The target was a putative Fis-like DNA-binding protein from Bacteria, and the binder was an antibody Fv with a heavy and a light chain, each numbered sequentially.

Target sequence: MVNGKKHTSTRKTSARHRDSVVQLRNKPLRDLTGDALRSYFRDLNGHRPNALYDLVLGEVEPPLFEAVLDYTGGNQSRAAEILGLNRATLRKKLKQYELLG

Starting binder sequence: VH: DVQLQESGPSLVKPSQTLSLTCSVTGDSSPYAMRSWIRKFPGNRLEYMGFVGPLGSTDYNPSLKSRISITRDTSKNQYYLDLNSVTTEDTATYYCANWLGSYWGQGTLVTVSA VL: DIVLTQSPATLSVTPGNSVSLSCRASQSVGSTLHWYQQKSHESPRLLIKYASNLESGIPSRFSGSGSGTDFTLSINSVETEDFGMYFCQQRRSLPYTFGGGTKLEIK

A model of the two together, with the target as the first chain:
């Protein structure tokens, strides 16, 4: 019986190895965020924090939006659906980060 | 609209540090990512790295040991420092936003004894 | 590093004719491939983002297509202001490499 041998390739482990990422340090995102903020507060040198919410989001939202836009081939309406945002909200954020152009 | 302008020396000696400033004006966002790109003689472009709004950076691995990109949001400026330059670092240096919707005019830096 | 190979290196065209410029990646970059134009004595200008999305303010005679490893920038009915250098760039993985460029020149 010819079973297409393409599924014999399942005996190889290699099909799942493409684009592997080597991680030197594995921490959940929430832990990395906490660590960065503790460092930020430590380095304030007595100054008061200002606009912290937007600054933190400015580190996270751009790579999030880039990843979704890559997935959708730049389609902002589909990206908004995937993100659970209104299209107008996503467009405003993209403009804020100068990702809209 | 956003305008970017590079400034700094046009001539740097080998082994010194190349230091450039990008001044950002217009309707710019303090939350945008800012990058440096250079163009070598012969029209080869090289992405050098970027800095995010909290000062996080990612650099071209080939430059990682020599490069520093920083920003001063209050001055609406960001900076490139490239240490230990050689004549192979002679290029036109551009600042740009992340996606490349806005580019500065570029500044030619010659590395020569 | 992901190598982007642009072809041809030089493309001579009579205004009014249409052209296609190729960019081939050494490994998949998904849709994270952008096209830039640079005319003599000017800074680069973004034309196409994410392989096919036309940047605001860019004439509709420009279009992009492709995904993965093979990408094409098309210019329908070339105009005299279109002559210059064209570069592709991938932003899938660092370093975010550029292609070597295609020079579009008058025939």
């Amino acid at each position: 019986m010819v079973n297409g041998k393409k599924h014999t390739s399942t005996r190889k482990t290699s099909a799942r190895h493409r684009d592997s990422v080597v991680q030197l340090r594995n921490k959940p995102l929430r832990d990395l965020t906490g660590d960065a903020l503790r460092s930020y507060f430590r380095d304030l040198n007595g100054h008061r924090p200002n606009a912290l919410y937007d600054l933190v989001l400015g580190e996270v939202e751009p790579p999030l939006f880039e990843a979704v836009l890559d997935y959708t081939g730049g389609n902002q309406s589909r990206a908004a659906e995937i993100l659970g945002l209104n299209r107008a909200t996503l467009r405003k954020k993209l403009k804020q980060y100068e990702l809209l152009g | 609209d956003v305008q970017l302008q590079e400034s700094g020396p046009s001539l740097v000696k080998p082994s010194q540090t190349l230091s450039l400033t990008c001044s950002v004006t217009g309707d710019s966002s303090p939350y945008a990512m800012r990058s440096w790109i250079r163009k070598f003689p012969g029209n080869r472009l090289e992405y050098m790295g970027f800095v995010g709004p909290l000062g996080s950076t990612d650099y071209n691995p080939s430059l990682k040991s020599r490069i520093s990109i920083t920003r001063d949001t209050s001055k609406n400026q960001y900076y490139l420092d490239l240490n230990s330059v050689t004549t192979e670092d002679t290029a036109t240096y551009y600042c740009a936003n992340w996606l490349g919707s806005y580019w500065g005019q570029g500044t030619l830096v010659t590395v020569s004894a | 590093d992901i190598v982007l190979t642009q072809s041809p290196a030089t493309l001579s065209v009579t205004p009014g004719n249409s052209v296609s410029l190729s960019c081939r990646a050494s490994q998949s970059v998904g849709s994270t491939l952008h096209w830039y134009q640079q005319k003599s004595h000017e800074s680069p200008r973004l034309l196409i983002k994410y392989a096919s999305n036309l940047e605001s303010g860019i004439p509709s005679r420009f279009s992009g297509s492709g995904s993965g490893t093979d990408f094409t920038l098309s210019i329908n009915s070339v105009e005299t202001e279109d002559f210059g250098m064209y570069f592709c760039q991938q932003r899938r993985s660092l370093p975010y490499t550029f292609g070597g460029g295609t020079k579009l020149e008058i025939k």

All structures, contacts and effects on binding described here were computed from models, and none has been tested by experiment.

## Trial 1: heavy S56F

Heavy S56 sits in CDR-H2. In the starting design, which was the first working design, its side chain H-bonded to target E59. The mutation exchanged this small polar residue for a large aromatic one.

S56F was predicted to leave the stability of the complex about unchanged, so the starting design remained the working design. In the model, F56 packed against target A36 and E59, and its backbone H-bonded to E59. Nearby, heavy L54 gained packing on target Y40, while heavy Y31 lost its H-bond to target D54. The new nonpolar contact probably offset the lost polar ones.

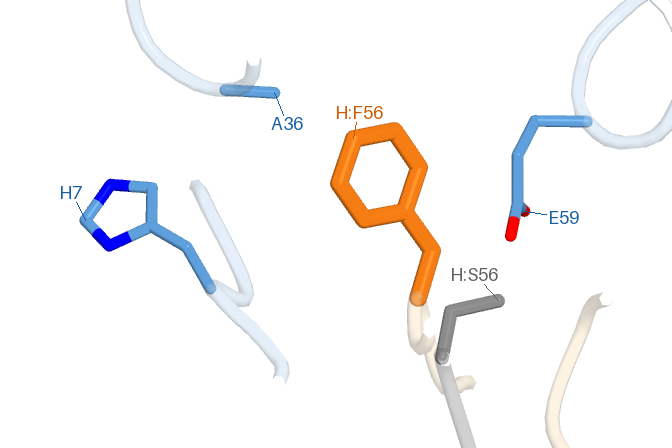
Close-up of heavy S56F, with the old side chain in gray, the new one in orange and target residues H7, A36 and E59 in blue. Here and below, any dashes link polar atoms that lie close in one sampled model; only those that persist from model to model count as bonds in the text.

## Trial 2: heavy Y31F and light R92G

Two mutations were made together. Heavy Y31, in CDR-H1, H-bonded to target D54 and packed against D54, Q96 and Y97. Light R92, in CDR-L3, formed a salt bridge, a pairing of opposite charges, with target D70. Y31F removed only a hydroxyl; R92G removed the whole charged side chain.

The pair was predicted to destabilize the complex, and the working design stayed as it was. Neither new residue settled into a reliable position in the model, so its contacts could not be read. Losing the positive charge opposite D70 is a likely contributor, but the trial could not separate the two mutations.

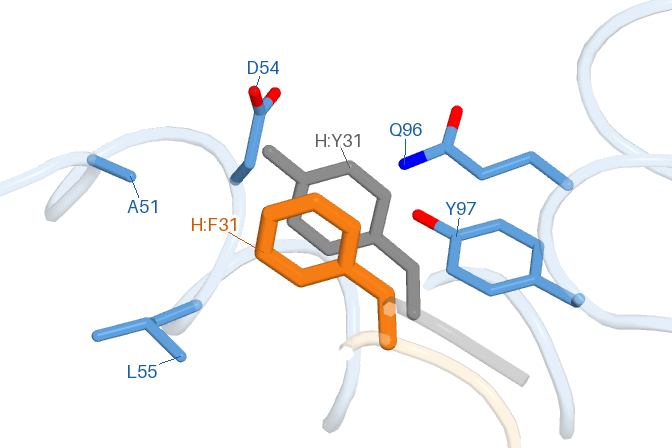
Close-up of heavy Y31F with target residues A51, D54, L55, Q96 and Y97.

## Trial 3: heavy S29N and heavy Y31R

Both mutations fell in CDR-H1. The side chain of heavy S29 H-bonded to the backbone of target Q96, and its own backbone H-bonded to target E98. Heavy Y31 made the D54, Q96 and Y97 contacts described in trial 2. S29N kept a polar group but enlarged it, and Y31R replaced an aromatic ring with a long, positively charged chain.

Together they were predicted to destabilize the complex, so neither was carried forward. The model placed neither N29 nor R31 with confidence. A positive charge near D54 might have been expected to help, yet any such gain did not outweigh what the pair disturbed. Which mutation did the harm remains unknown.

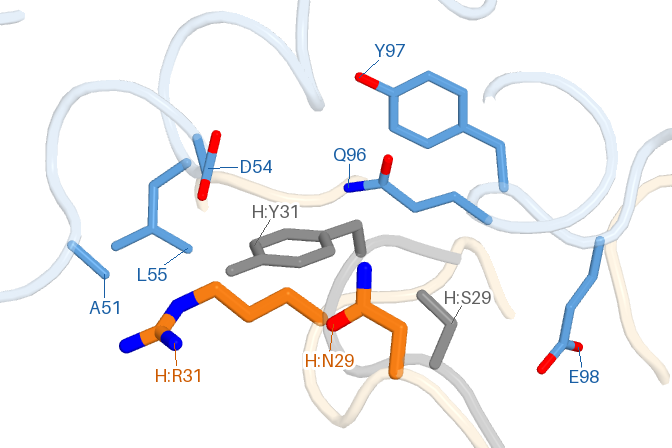
Close-up of heavy Y31R and heavy S29N, laid onto the earlier design's pose, with target residues A51, D54, L55, Q96, Y97 and E98.

## Trial 4: light S31T

Light S31 lies in CDR-L1, where its backbone H-bonded to target D70. The mutation added one methyl group and kept the hydroxyl.

This small change was predicted to destabilize the complex, and the working design was retained. T31 had no dependable position in the model. Because the hydroxyl was preserved, a loss of polarity does not account for the result, and the contacts offer no clear explanation.

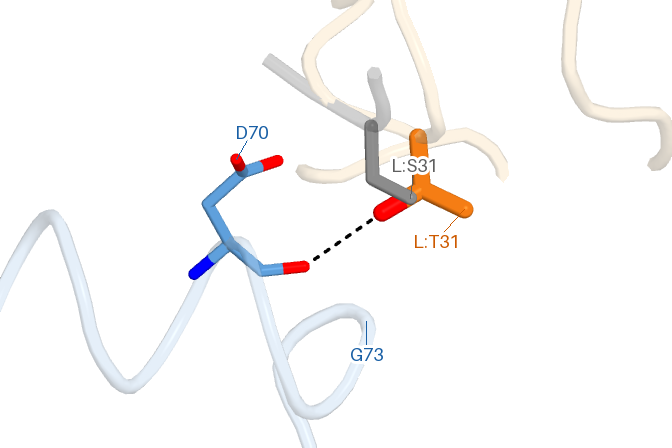
Close-up of light S31T with target residues D70 and G73.

## Trial 5: light E55V

Light E55, in CDR-L2, packed against G101, the last residue of the target chain. The mutation replaced its negatively charged side chain with a smaller, nonpolar one.

E55V was predicted to stabilize the complex, and it was carried into the working design. V55 itself made only marginal contact with G101. Elsewhere, heavy L54 packed on target Y40, heavy Y102 packed on target E98, and the side chain of light S31 H-bonded to the backbone of target D70; heavy Y31 lost its H-bond to D54. Since E55 had shown no positively charged partner on the target, removing an unpaired charge may have been the benefit.

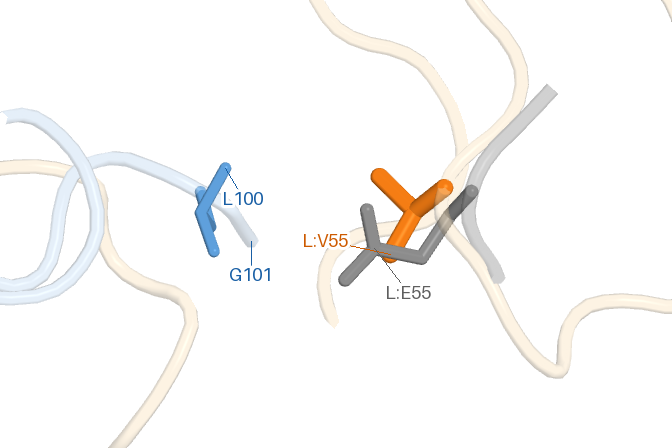
Close-up of light E55V with target residues L100 and G101.

## Trial 6: heavy Y31I

In the new working design, heavy Y31 packed against target D54, L55, Q96 and Y97 but no longer H-bonded to D54. The mutation replaced the aromatic ring with a branched aliphatic chain.

Little change was predicted in the stability of the complex, and Y31 was kept. I31 packed against the same four target residues. This suggests that nonpolar bulk could serve here without an aromatic ring.

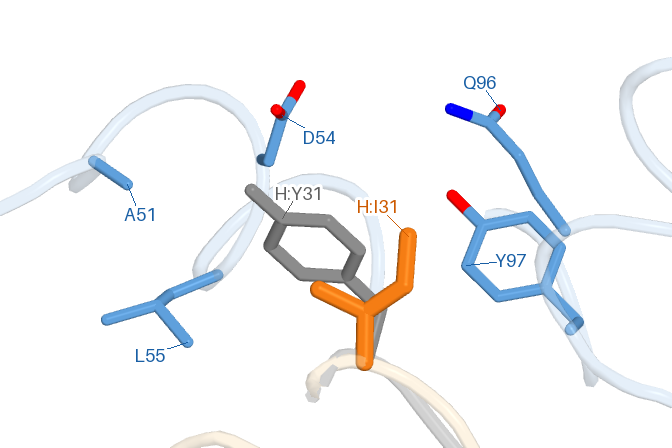
Close-up of heavy Y31I with target residues A51, D54, L55, Q96 and Y97.

## Trial 7: heavy L99V

Heavy L99, in CDR-H3, packed against target L99, near the end of the target chain. The mutation shortened the side chain but left it nonpolar.

L99V was predicted neither to stabilize nor to destabilize the complex appreciably, so the working design did not change. V99 still packed on target L99. The side chains of light K49 and light N53 gained H-bonds to the backbones of target L99 and G73, while heavy N97 and heavy Y102 lost packing on target E98. Keeping the nonpolar pairing probably explains the small effect.

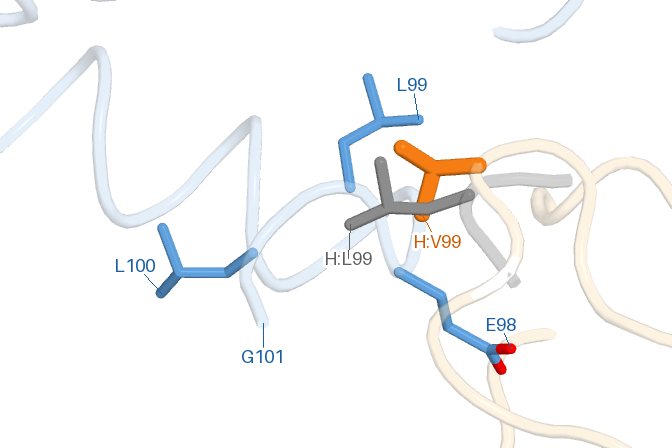
Close-up of heavy L99V with target residues E98, L99, L100 and G101.

## Trial 8: heavy N97Y

Heavy N97, also in CDR-H3, packed on target E98, and its side chain H-bonded to the E98 backbone. The mutation put a much larger aromatic residue in its place.

N97Y was predicted to destabilize the complex strongly, and N97 was retained. The model gave Y97 no trustworthy position. The likeliest reason is that the compact polar side chain suited the E98 backbone and the bulky ring did not fit as well.

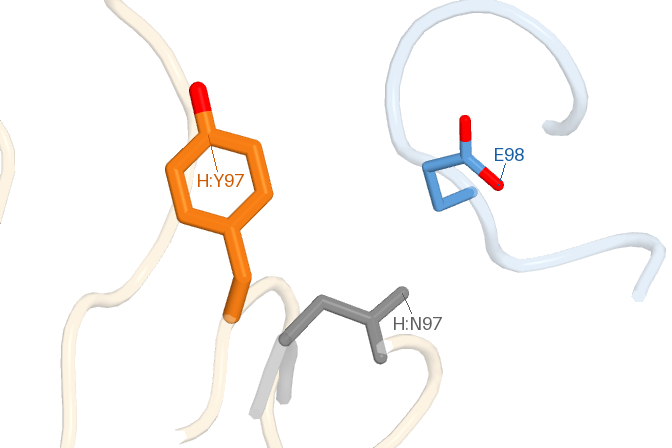
Close-up of heavy N97Y with target residue E98.

## Trial 9: light S31N

In the working design, light S31 H-bonded to target D70 in several ways: through its own backbone, and through its side chain to both the backbone and the side chain of D70. The mutation substituted a larger polar residue.

The complex was predicted to be about as stable as before, and S31 stayed in place. N31 kept the backbone H-bond and the side-chain H-bond to the D70 backbone, and it packed on target G73. Heavy Y31 also regained its H-bond to D54. Most of the polar link to D70 survived, which fits the neutral result.

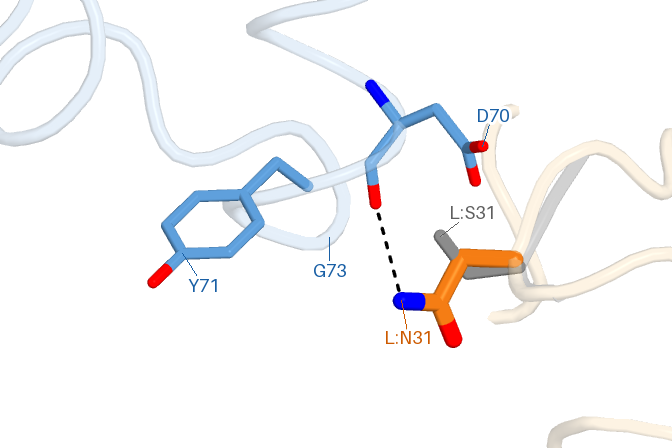
Close-up of light S31N, with the old binder laid onto the new pose, and target residues D70, Y71 and G73.

## Trial 10: heavy Y31G and light S31R

These two mutations changed different chains. Heavy Y31 packed on target D54, L55, Q96 and Y97, and Y31G removed its side chain entirely. Light S31 held its H-bonds to target D70, and S31R introduced a long, positively charged side chain.

The combination was predicted to destabilize the complex and was not carried forward. Neither G31 nor R31 was placed reliably. The loss of all side-chain packing at heavy 31 may have contributed, but the effect of light R31 cannot be separated from it.

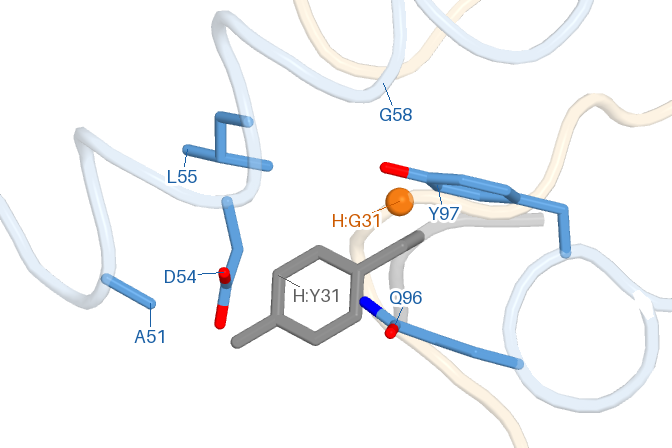
Close-up of heavy Y31G with target residues A51, D54, L55, G58, Q96 and Y97.

## Trial 11: heavy R34I

Heavy R34, in CDR-H1, formed a salt bridge with target E98. The mutation replaced its positive charge with a nonpolar side chain.

A strong destabilization of the complex was predicted, and R34 was kept. I34 had no well-defined pose. Isoleucine cannot pair with the negative charge of E98, so the lost salt bridge is the probable cause.

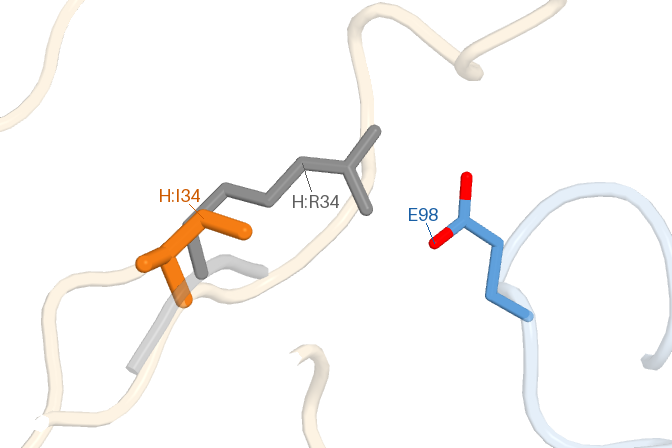
Close-up of heavy R34I with target residue E98.

## Trial 12: light S31H and light T32S

Two neighboring CDR-L1 residues were changed together. Light S31 H-bonded to target D70 as described in trial 9. Light T32 also H-bonded to D70, through both its backbone and its side chain. S31H brought in a larger aromatic ring that can also H-bond, and T32S removed a methyl group.

The pair was predicted to stabilize the complex, and both mutations entered the working design. H31 kept its backbone H-bond to D70 and its side-chain H-bond to the D70 backbone, and it added packing on D70 and G73. The side chain of S32 H-bonded to target E66 instead. Heavy N97 lost packing on E98, and heavy W98 lost an H-bond to E66. The added packing by H31 may have helped, though the pair was never split to test this.

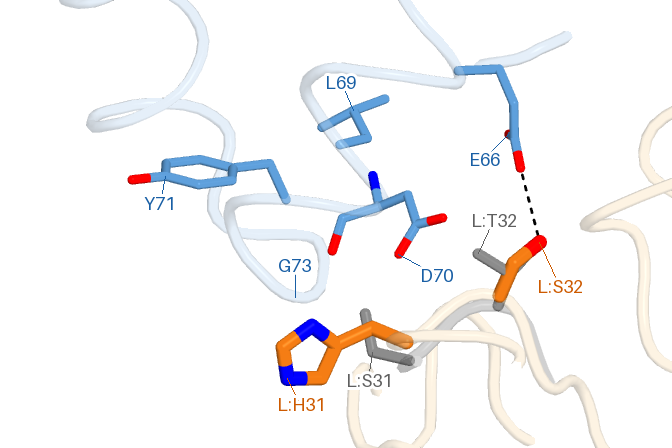
Close-up of light S31H and light T32S with target residues E66, L69, D70, Y71 and G73.

## Trial 13: heavy S56F

The mutation from trial 1 was made again, now in a working design that carried light V55, H31 and S32. Heavy S56 still H-bonded to target E59.

This time S56F was predicted to stabilize the complex, and F56 was carried forward. As before, F56 packed on target A36 and E59, with a backbone H-bond to E59. Heavy V2, A32 and M33 gained packing on target E98, Y97 and E59, respectively, while heavy S29, heavy W98 and light Y50 lost packing on E98, L99 and G73. The aromatic ring probably added useful nonpolar contact, but the contacts do not show why the benefit appeared only in this background.

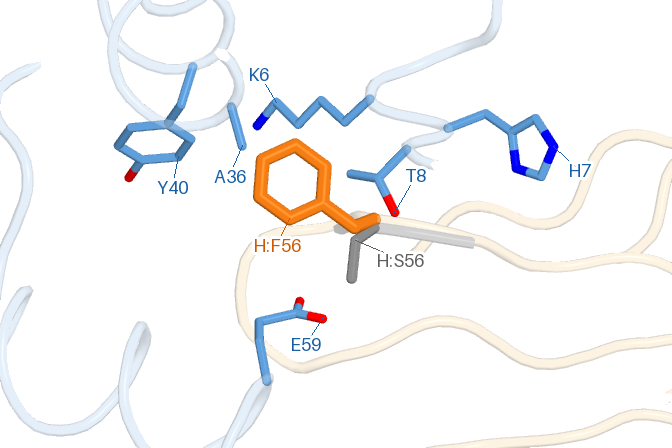
Close-up of heavy S56F, with the old binder laid onto the new pose, and target residues K6, H7, T8, A36, Y40 and E59.

## Trial 14: heavy L99M

Heavy L99 still packed on target L99. The mutation exchanged it for a longer, more flexible nonpolar residue.

No clear change in the stability of the complex was predicted, and L99 remained. M99 packed on the same target leucine, and heavy W98 packed there too. Light S32 exchanged its H-bond to D70 for packing. As with valine, the nonpolar character of the position was preserved, which probably limited the effect.

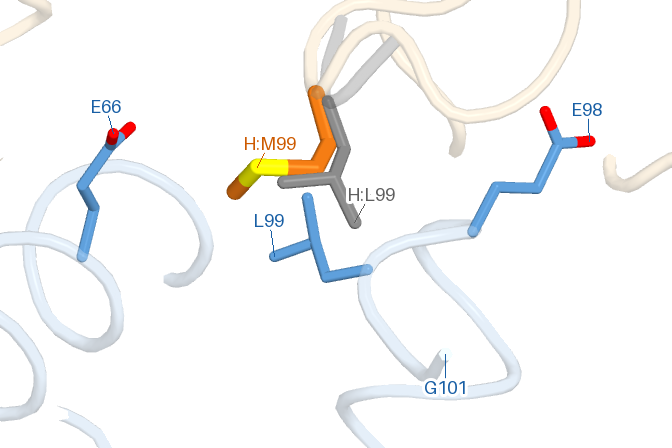
Close-up of heavy L99M with target residues E66, E98, L99 and G101.

## Trial 15: heavy D58Y

Heavy D58, in CDR-H2, had no steady contact with the target. The mutation replaced a small acidic residue with a large aromatic one.

D58Y was predicted to have little effect on the stability of the complex, so D58 was retained. Y58 packed on target N3, and heavy F56 gained packing on Y40, but heavy M33 and P53 lost packing on E59 and L55. These gains and losses may have roughly balanced.

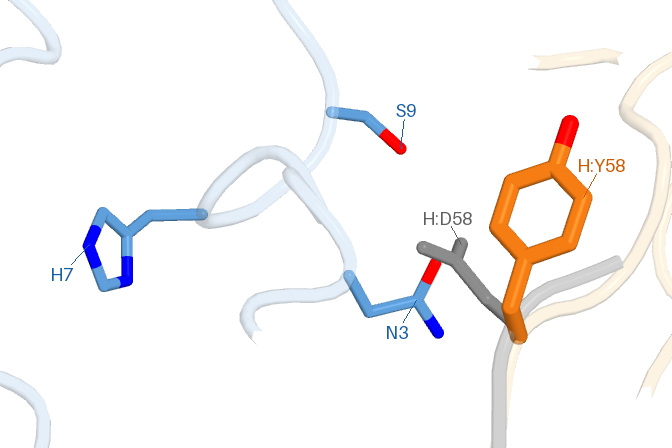
Close-up of heavy D58Y with target residues N3, H7 and S9.

## Final design

The best design was the one reached in trial 13, carrying heavy S56F and light S31H, T32S and E55V. Relative to the start, these mutations together were predicted to stabilize the complex by a large margin, although the modelled interface was only moderately certain.

Final binder sequence: VH: DVQLQESGPSLVKPSQTLSLTCSVTGDSSPYAMRSWIRKFPGNRLEYMGFVGPLGFTDYNPSLKSRISITRDTSKNQYYLDLNSVTTEDTATYYCANWLGSYWGQGTLVTVSA VL: DIVLTQSPATLSVTPGNSVSLSCRASQSVGHSLHWYQQKSHESPRLLIKYASNLVSGIPSRFSGSGSGTDFTLSINSVETEDFGMYFCQQRRSLPYTFGGGTKLEIK

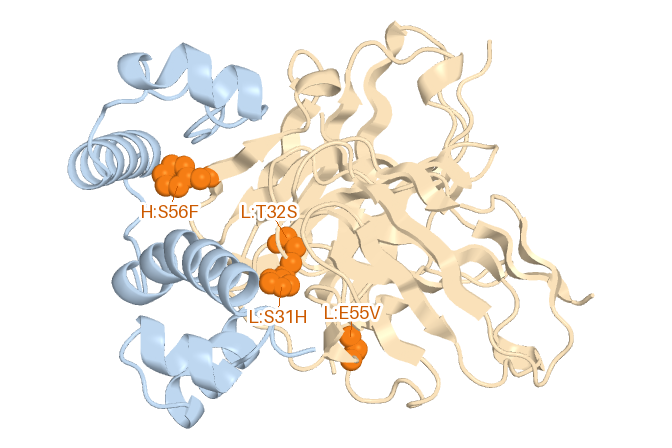
The whole final complex, with the target in pale blue, the binder in pale orange and the side chains that differ from the start shown as orange spheres.

## What this target wants from a binder

The predictions most clearly favored a positive charge at heavy 34, facing target E98, and a compact polar residue at heavy 97, against the E98 backbone. Replacing R34 with isoleucine or N97 with tyrosine carried the largest predicted penalties. Light R92 faced target D70 in a similar charge pairing and seems worth keeping, although its removal was tested only alongside Y31F.

Heavy 99 called for a nonpolar side chain against target L99; leucine, valine and methionine performed about equally. Heavy 31 accepted isoleucine in place of tyrosine, which points to nonpolar packing. Phenylalanine, arginine and glycine there appeared only in unfavorable pairs, so their own effects remain uncertain.

At heavy 56, phenylalanine was favored beside A36 and E59, but only in the later background. At light 31, the predictions favored a residue that maintained H-bonds to D70: asparagine was neutral, and histidine succeeded together with T32S. Threonine was unfavorable for no evident reason, and arginine failed only in a pair. At light 55, near the end of the target chain, valine was preferred to an unpaired negative charge.

Overall, the predictions favored positive charges matched to the target's acidic residues, nonpolar side chains against its leucines, and small or H-bonding groups near D70 and the E98 backbone. They advised against removing the partner of E98 or crowding its backbone with a bulky ring.